# Mutating a nanobody against a granulovirus chitin-binding domain protein

The target is the chitin-binding type-2 domain-containing protein of Cnaphalocrocis medinalis granulovirus.

Target sequence: MLNRQHKQRETIGDWYNNRNTPDIENCQQYYNRLGILMSCPHDQRFDIVNTHDCRHYYLTNCKNRYNASFISCENIYNMLPTIEPFRNCNQYIDCSNNHLYTCPPQHNYDIELQKCLPKELVECGSRE

Starting nanobody, numbered sequentially along the chain: EVQLVESGGGLVQAGGSLRLSCVASGIILSEFYNAWYRQPPGNERDWVATIRGSTIKYADSVKGRFTVSRDNAKNTLYLQMNSLEPEDTATYYCWDVTNDIWGQGTLVTVSS

Predicted starting complex, target first:
């Protein structure tokens, strides 16, 4: 049971050895702890500030790494409802029919919860 | 079966302090996004504070006077209110934003 743990007892050295590292040039790429090159999903970028993992494009600061533009609904033929955030924080898009929806007044679209919430509760990131 | 119950409200003089509790049952608060709102008499609900993971944010009107905390062992969210003013008079609600569940509210009255 000892190592079921990602226990809070990990030393800084162990944490460092067990985490992903960024690709120096491309924000969508990173190396896992085995040194294997990996890619984030098309709507995500590798976050070096907080999570050391892939995070949604709008919520990731790529710093000096190349950050290819994200375009909602770009890369999928959507036979099923797929809801994605839009570049305006108060909007989201249903990729199955390309309908753009606007949240109620004083609400923004929360990417993680996938619903409109009062604007005080939503992290817009790079959305307008 | 999921329920949030606020307590700790009451009458207090201006400058005083109160600690509100929100006890959750049927869910584990530490895994969710929670908020405190308040509704002054005759007005709409106003945002007071949020806790999301380790991030806590406050409305400007309460910053420095109110503190949110969570006791995971007791599955309880707290709002410590210091330096209370008459304008803090309201019914205070906790909200589990993730599951969209509100408590019943607890009344705080601040007399001058």
């Amino acid at each position: 049971m000892l190592n079921r743990q990602h226990k809070q007892r990990e030393t800084i050295g162990d944490w460092y050895n067990n985490r992903n590292t960024p690709d120096i040039e491309n924000c969508q790429q990173y190396y896992n702890r085995l040194g294997i090159l990996m890619s984030c999903p098309h709507d995500q970028r590798f976050d070096i500030v907080n999570t050391h993992d892939c995070r949604h494009y709008y919520l990731t600061n790529c710093k000096n790494r190349y950050n290819a533009s994200f375009i909602s609904c770009e890369n999928i033929y959507n036979m099923l409802p797929t809801i994605e955030p839009f570049r305006n924080c108060n909007q989201y898009i249903d990729c199955s029919n390309n309908h753009l929806y606007t949240c109620p007044p004083q609400h923004n679209y929360d990417i993680e919860l996938q619903k409109c919430l009062p604007k005080e509760l939503v992290e817009c990131g790079s959305r307008e | 079966e999921v329920q949030l119950v606020e307590s700790g409200g009451g009458l207090v003089q201006a400058g005083g302090s109160l600690r509100l509790s929100c006890v959750a049952s049927g869910i584990i608060l530490s895994e969710f996004y929670n908020a405190w709102y308040r509704q002054p008499p005759g007005n709409e609900r106003d945002w007071v504070a949020t806790i999301r993971g380790s991030t806590i944010k406050y409305a400007d009107s309460v910053k420095g006077r109110f503190t949110v905390s969570r006791d995971n062992a007791k599955n309880t969210l707290y709002l410590q209110m210091n330096s209370l003013e008459p304008e803090d008079t309201a019914t205070y609600y906790c909200w589990d934003v993730t599951n969209d569940i509100w408590g019943q509210g607890t009344l705080v009255t601040v007399s001058s």

All structures and binding effects here are predictions from evaluating computer-built interfaces, not measurements.

## Trial 1

Problem: The binder's Arg52, in CDR2, forms salt bridges with target Asp110 and Glu112, while its Asp100, in CDR3, grazes target Lys115. Would the Arg52Thr + Asp100Glu variant be predicted to bind less well than the starting design?

Solution: Yes, much weaker binding is predicted, and the starting nanobody remains the working design. The variant finds no reliable placement on the target. Losing arginine's charge and reach is a plausible cause, although the paired mutations cannot be judged separately.

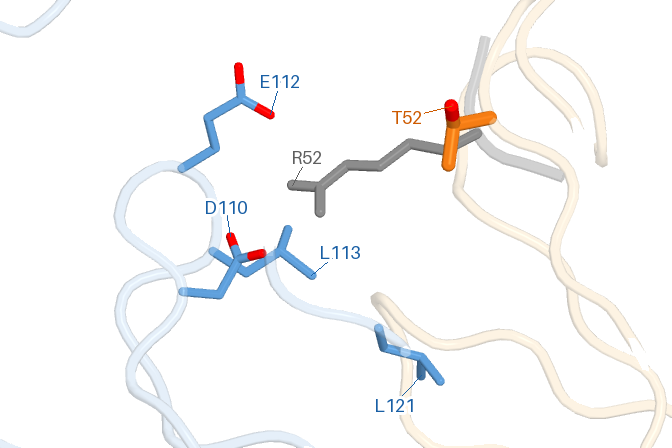
Arg52Thr laid onto the earlier pose, with the old side chain gray, the new one orange, and target Asp110, Glu112, Leu113 and Leu121 blue. Dashes in these pictures mark polar contacts in a single prediction; a bond that most other predictions lack is treated as absent in the text.

## Trial 2

Problem: The binder's Thr55, in CDR2, has no lasting contact with the target. With Thr55Phe, is the binder predicted to become less sticky?

Solution: No, it is predicted to be about equally sticky, so the mutation is set aside. The ring rests against target Val122 and Glu123. Binder Thr50 gains a hydrogen bond to the backbone of target Glu120, and binder Tyr33 moves its hydrogen bond from the target's Leu121 backbone to Asp110. The added contact apparently brings little net benefit.

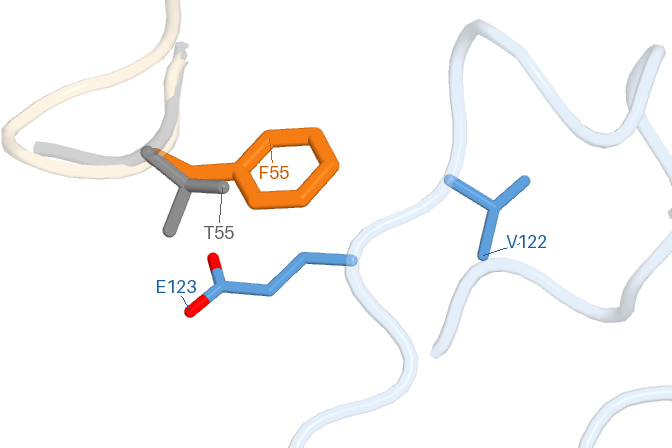
Thr55Phe beside target Val122 and Glu123, with the old binder laid onto the new pose.

## Trial 3

Problem: Arg52His changes only the binder residue that pairs with target Asp110 and Glu112. Can you tell whether it damages the modelled interface?

Solution: Yes, predicted binding suffers greatly, and Arg52 stays. No dependable pose emerges. Histidine is shorter than arginine and mostly uncharged at neutral pH, so it probably cannot sustain the salt bridges to this acidic patch.

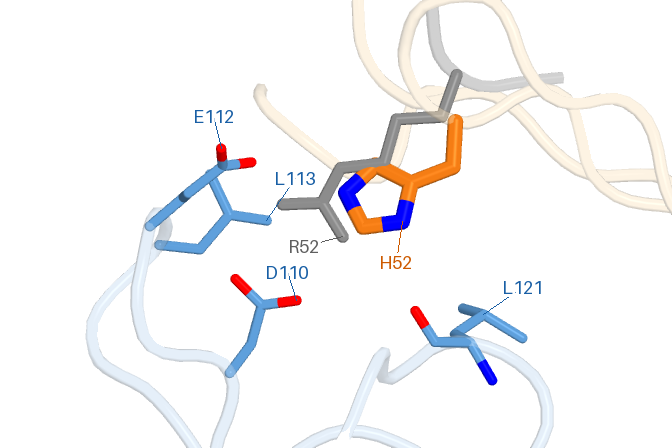
Arg52His laid onto the earlier pose, near target Asp110, Glu112, Leu113 and Leu121.

## Trial 4

Problem: The binder's Tyr33, in CDR1, lies against target Leu121 and hydrogen-bonds to its backbone, while binder Arg52 engages the acidic patch. Suppose Tyr33Leu + Arg52Gln were present. Would you expect a poorer binder?

Solution: Yes, a far poorer one is predicted, and the pair is dropped. The variant cannot be placed with confidence. Glutamine can form hydrogen bonds but not salt bridges, which fits the other losses at position 52. This trial cannot reveal what Leu33 does alone.

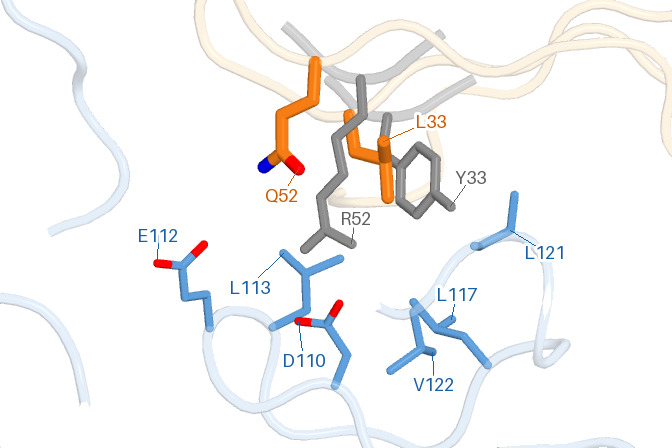
Tyr33Leu + Arg52Gln with target residues including Asp110, Glu112 and Leu121.

## Trial 5

Problem: Tyr33Arg puts a positive charge where the binder's ring meets target Leu121. Would this variant be expected to bind less well than the working design?

Solution: Yes, far weaker binding is expected, so the mutation is not kept. There is no trustworthy pose to inspect. Despite the target's nearby acids, arginine may be costly to bury against a leucine, which cannot replace the water a charge gives up.

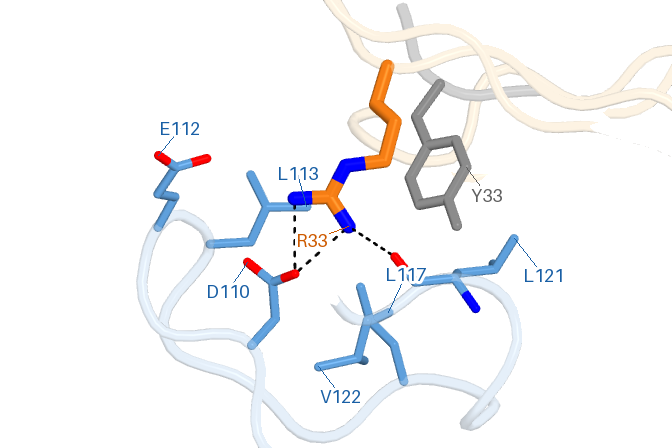
Tyr33Arg with target residues including Asp110, Leu113, Leu117 and Leu121.

## Trial 6

Problem: Tyr33Leu alone removes the binder's ring from target Leu121, along with the hydroxyl that can bond to its backbone. Does the binder become less sticky in the prediction?

Solution: No, it is predicted to become stickier, and this variant becomes the working design. Leu33 only brushes target Leu113 and Leu117. However, binder Phe32 now leans on target Glu112 and Leu113, and binder Arg52 hydrogen-bonds to the target's Leu121 backbone. A smaller nonpolar residue may suit the target's leucines while letting its neighbours settle. This also points to Arg52Gln as the trouble in trial 4.

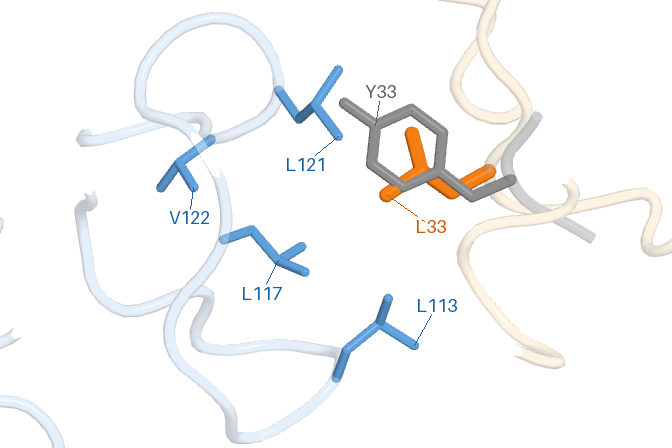
Tyr33Leu among target Leu113, Leu117, Leu121 and Val122.

## Trial 7

Problem: In the working design, CDR3 residue Thr98 sits against target Leu113. Can you tell whether Thr98Leu damages the modelled interface?

Solution: Yes, predicted binding suffers, and Thr98 stays. Leu98 makes only glancing contact with target Leu113 and Lys115. Compact threonine probably fits here better than a longer side chain, even one that is more hydrophobic.

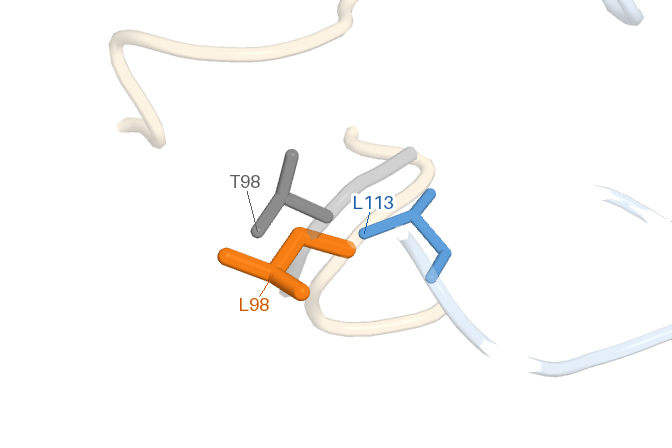
Thr98Leu beside target Leu113.

## Trial 8

Problem: The binder's Phe32, in CDR1, rests on target Glu112 and Leu113. Suppose Phe32Val were present. Would you expect a poorer binder?

Solution: No, it is predicted to be about as good as before, and the working design is unchanged. Val32 makes no persistent target contact, which suggests that the ring's packing contributes little overall.

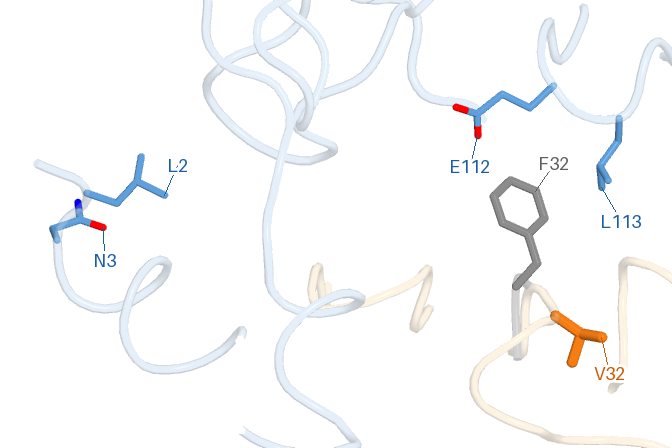
Phe32Val with target Leu2, Asn3, Glu112 and Leu113.

## Trial 9

Problem: The binder's Val97, in CDR3, nestles against target Leu117 and Leu121, and its Phe32 meets target Glu112 and Leu113. Would the Phe32Ile + Val97Ile variant be predicted to bind less well than the working design?

Solution: Yes, much weaker binding is predicted, and neither mutation is kept. No convincing pose appears. Since position 32 tolerates valine, crowding by the larger Ile97 is a reasonable suspicion, but the pair leaves this unproven.

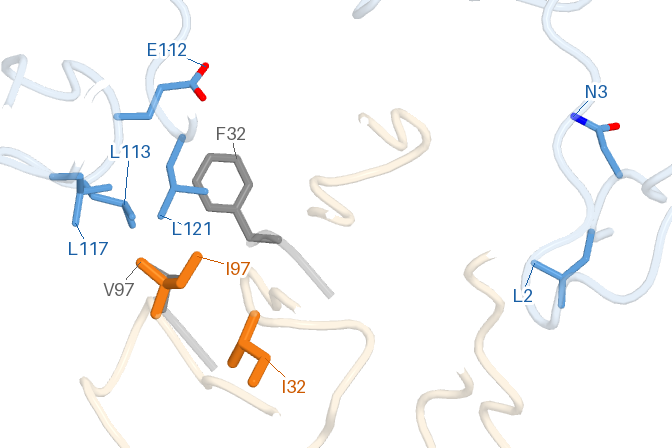
Phe32Ile + Val97Ile with target residues including Glu112, Leu113, Leu117 and Leu121.

## Trial 10

Problem: The binder's Ala35, in CDR1, just reaches target Leu121, which binder Val97 contacts along with target Leu117. With Ala35Pro + Val97Ile, is the binder predicted to become less sticky?

Solution: Yes, the prediction is a less sticky binder, so the pair is dropped. Pro35 presses on target Leu121, and binder framework residue Tyr37 hydrogen-bonds to target Glu120. Ile97 gains a backbone hydrogen bond to target Lys115 but loses valine's packing. That loss may outweigh the new bonds, though proline could also strain the backbone.

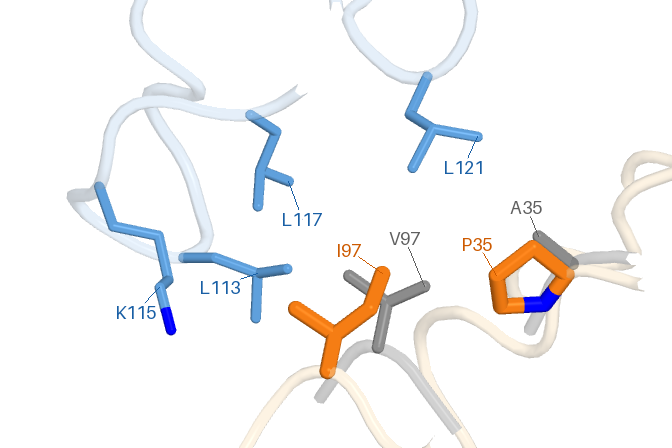
Ala35Pro + Val97Ile near target Leu113, Lys115, Leu117 and Leu121.

## Trial 11

Problem: Binder Phe32 touches target Glu112 and Leu113, whereas binder Thr55 has no regular partner. Can you tell whether Phe32Leu + Thr55Phe damages the modelled interface?

Solution: No, predicted binding benefits, and both mutations join the working design. The pose shifts, with Leu32 making no lasting contact and Phe55 lying on target Val122 and Glu123. Binder Thr50 hydrogen-bonds to the target's Glu120 backbone, and binder Ser54 to target Asn50. Binder Arg52 settles against target Glu112 but releases the Leu121 backbone, and binder Trp95 leaves target Pro118.

A broader CDR2 contact may explain the gain. Thr55Phe alone makes little difference in trial 2, on an earlier design, so neither mutation can claim sole credit.

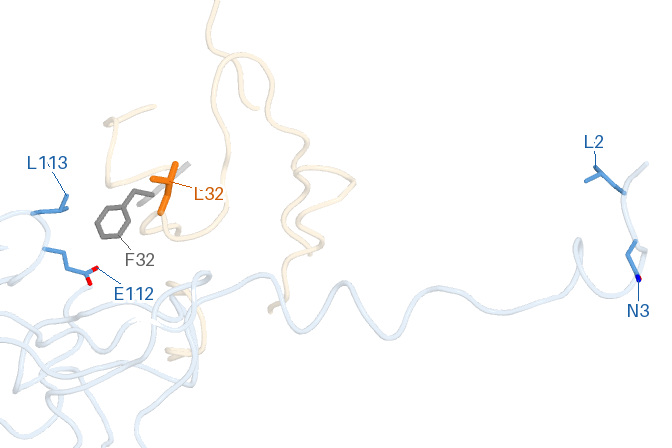
Phe32Leu with target Leu2, Asn3, Glu112 and Leu113.

## Trial 12

Problem: The binder's Gly53, in CDR2, only skims target Asn50. Suppose Gly53Tyr were present. Would you expect a poorer binder?

Solution: No, a better one is predicted, and Tyr53 is carried forward. It lies across target Asn50, Thr51 and Arg55. Binder Arg52 loses its salt bridge to target Asp110 and comes close to the like charge of target Arg55. The broad ring, covering surface that glycine cannot reach, seems to more than repay those costs.

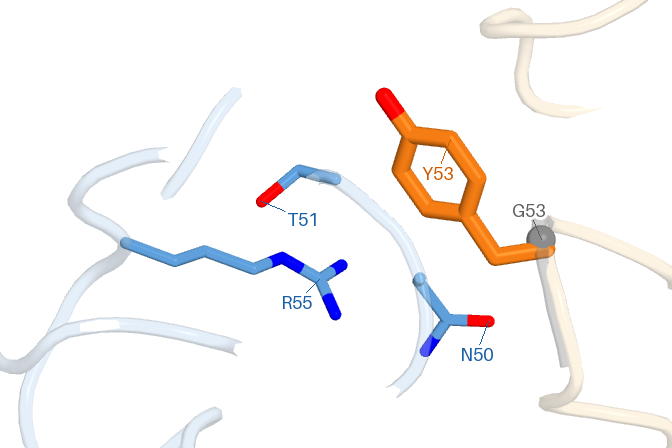
Gly53Tyr beside target Asn50, Thr51 and Arg55.

## Trial 13

Problem: In CDR2, binder Thr50 hydrogen-bonds to the target's Glu120 backbone and touches its Leu121. Binder Ser54 bonds to target Asn50 through both backbone and side chain. Would the Thr50Leu + Ser54Gly variant be expected to bind less well than the working design?

Solution: Yes, far weaker binding is expected, and the pair is discarded. The pose shifts and those hydrogen bonds vanish, although Leu50 still meets target Leu121 and Gly54 grazes target Asn50. Binder Tyr53 and Phe55 lose target Arg55 and Val122, respectively. Gains elsewhere, including binder Arg52's restored bridge to target Asp110, do not compensate. One or both hydroxyls probably help hold CDR2 in place.

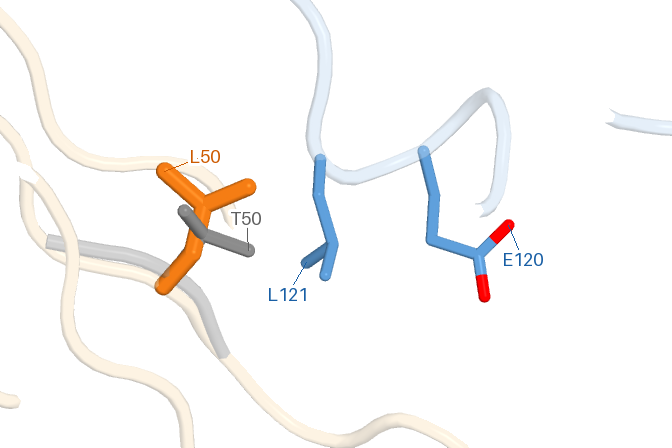
Thr50Leu near target Glu120 and Leu121, with the old binder laid onto the new pose.

## Trial 14

Problem: Ser54Thr adds a methyl group to the binder residue that hydrogen-bonds with target Asn50. Does the binder become less sticky in the prediction?

Solution: No, it is predicted to be about as sticky, and Ser54 stays. Threonine preserves the hydrogen bonds and adds packing against target Asn50. The shared hydroxyl and backbone appear to matter more than the extra carbon.

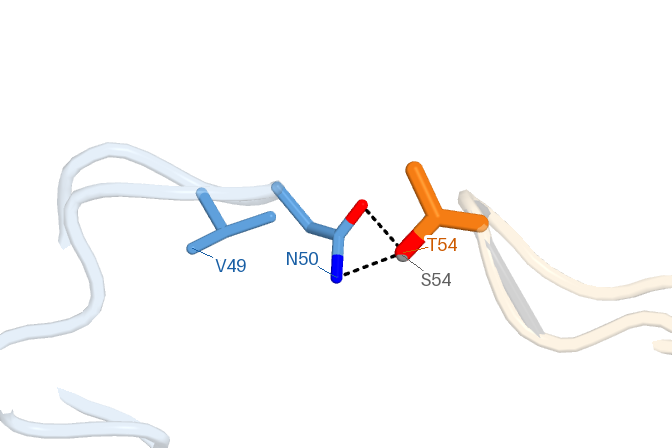
Ser54Thr beside target Val49 and Asn50.

## Trial 15

Problem: The binder's Leu32 has no consistent partner on the target. Can you tell whether Leu32Ile damages the modelled interface?

Solution: No, predicted binding holds, and the working design keeps Leu32. Isoleucine also makes no lasting contact, so moving the side chain's branch point probably changes little that the target encounters.

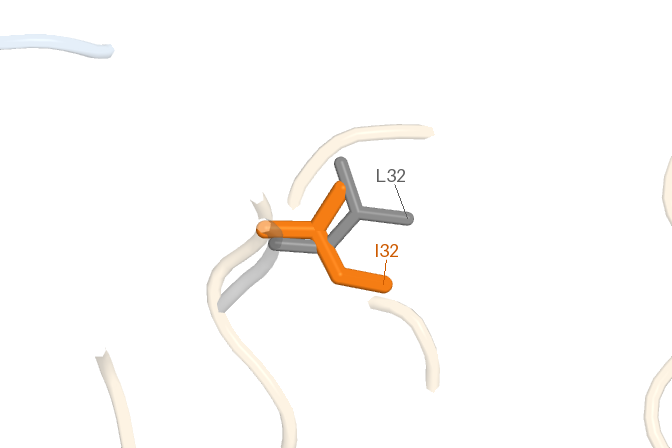
Leu32Ile, with no target residue close enough to be drawn.

## Trial 16

Problem: The binder's Tyr53 covers target Asn50, Thr51 and Arg55. Suppose Tyr53Arg were present. Would you expect a poorer binder?

Solution: Yes, a poorer one is predicted, and Tyr53 stays. Arg53 merely brushes target Thr51, and binder Ser54 loses its backbone hydrogen bond to target Asn50. Binder Arg52 regains its bonds to the target's Asp110 and Leu121 backbone, but this is not enough. Losing the ring and placing a positive charge near target Arg55 likely both hurt.

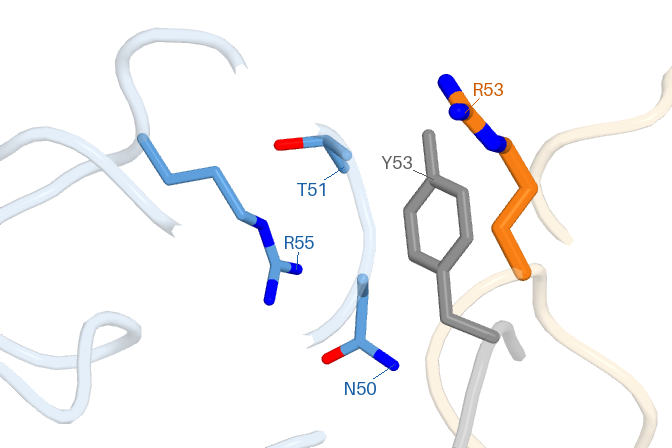
Tyr53Arg beside target Asn50, Thr51 and Arg55.

## Trial 17

Problem: The binder's Trp95, in CDR3, leans on target Leu121. Would the Trp95Tyr variant be predicted to bind less well than the working design?

Solution: No, comparable binding is predicted, and Trp95 is retained. The smaller Tyr95 has no sustained target contact, suggesting that tryptophan's packing adds little in this pose.

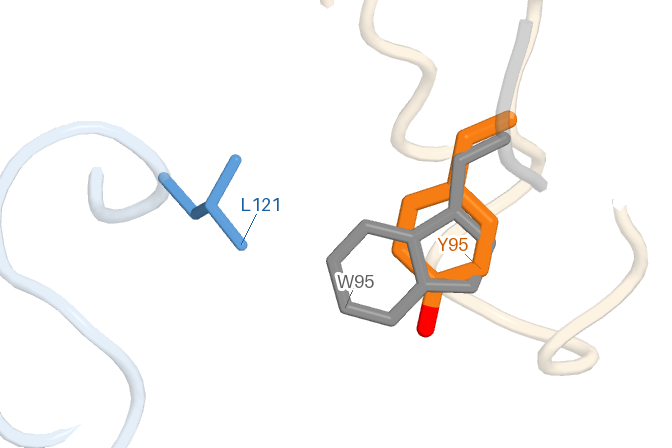
Trp95Tyr near target Leu121.

## What this target wants from a binder

The best design comes from trial 12 and carries Phe32Leu + Tyr33Leu + Gly53Tyr + Thr55Phe. It is predicted to bind far better than the start, and its interface is modelled with confidence.

Final sequence: EVQLVESGGGLVQAGGSLRLSCVASGIILSELLNAWYRQPPGNERDWVATIRYSFIKYADSVKGRFTVSRDNAKNTLYLQMNSLEPEDTATYYCWDVTNDIWGQGTLVTVSS

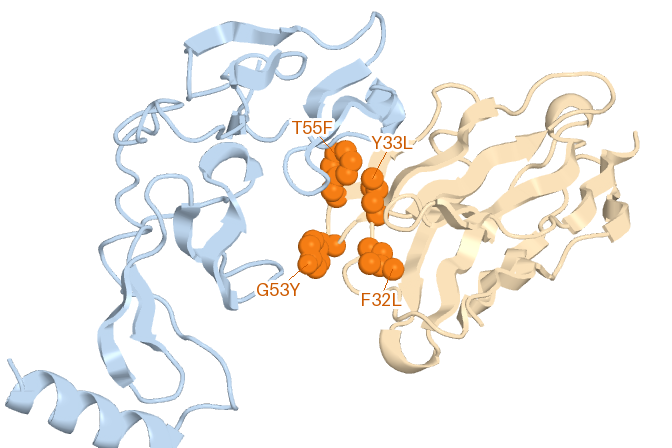
The whole final complex, with the target pale blue, the binder pale orange and the side chains that differ from the start as orange spheres.

The predictions favor an interface led by the binder's CDR2. They favor arginine at 52 to pair with target Glu112, and tyrosine at 53 over target Asn50, Thr51 and Arg55. Small hydroxyl-bearing residues suit the flanking positions: threonine at 50 for the target's Glu120 backbone, and serine or threonine at 54 for its Asn50. Phenylalanine at 55 covers target Val122 and Glu123, though a gain appears only alongside Phe32Leu in the Leu33 design.

Near the target's leucines, the predictions favor modest, uncharged binder side chains: Leu33, Val97 against target Leu121, and Thr98 against target Leu113. Binder Trp47 and Lys57 touch target Glu120 but are untested, while binder positions 32 and 95 tolerate the single mutations tried.

The predictions argue against replacing the binder's Arg52, putting arginine at 33 or 53, or putting leucine at 98. On evidence from paired mutations only, they also disfavor isoleucine at 97 and removing the hydroxyls at 50 and 54 together.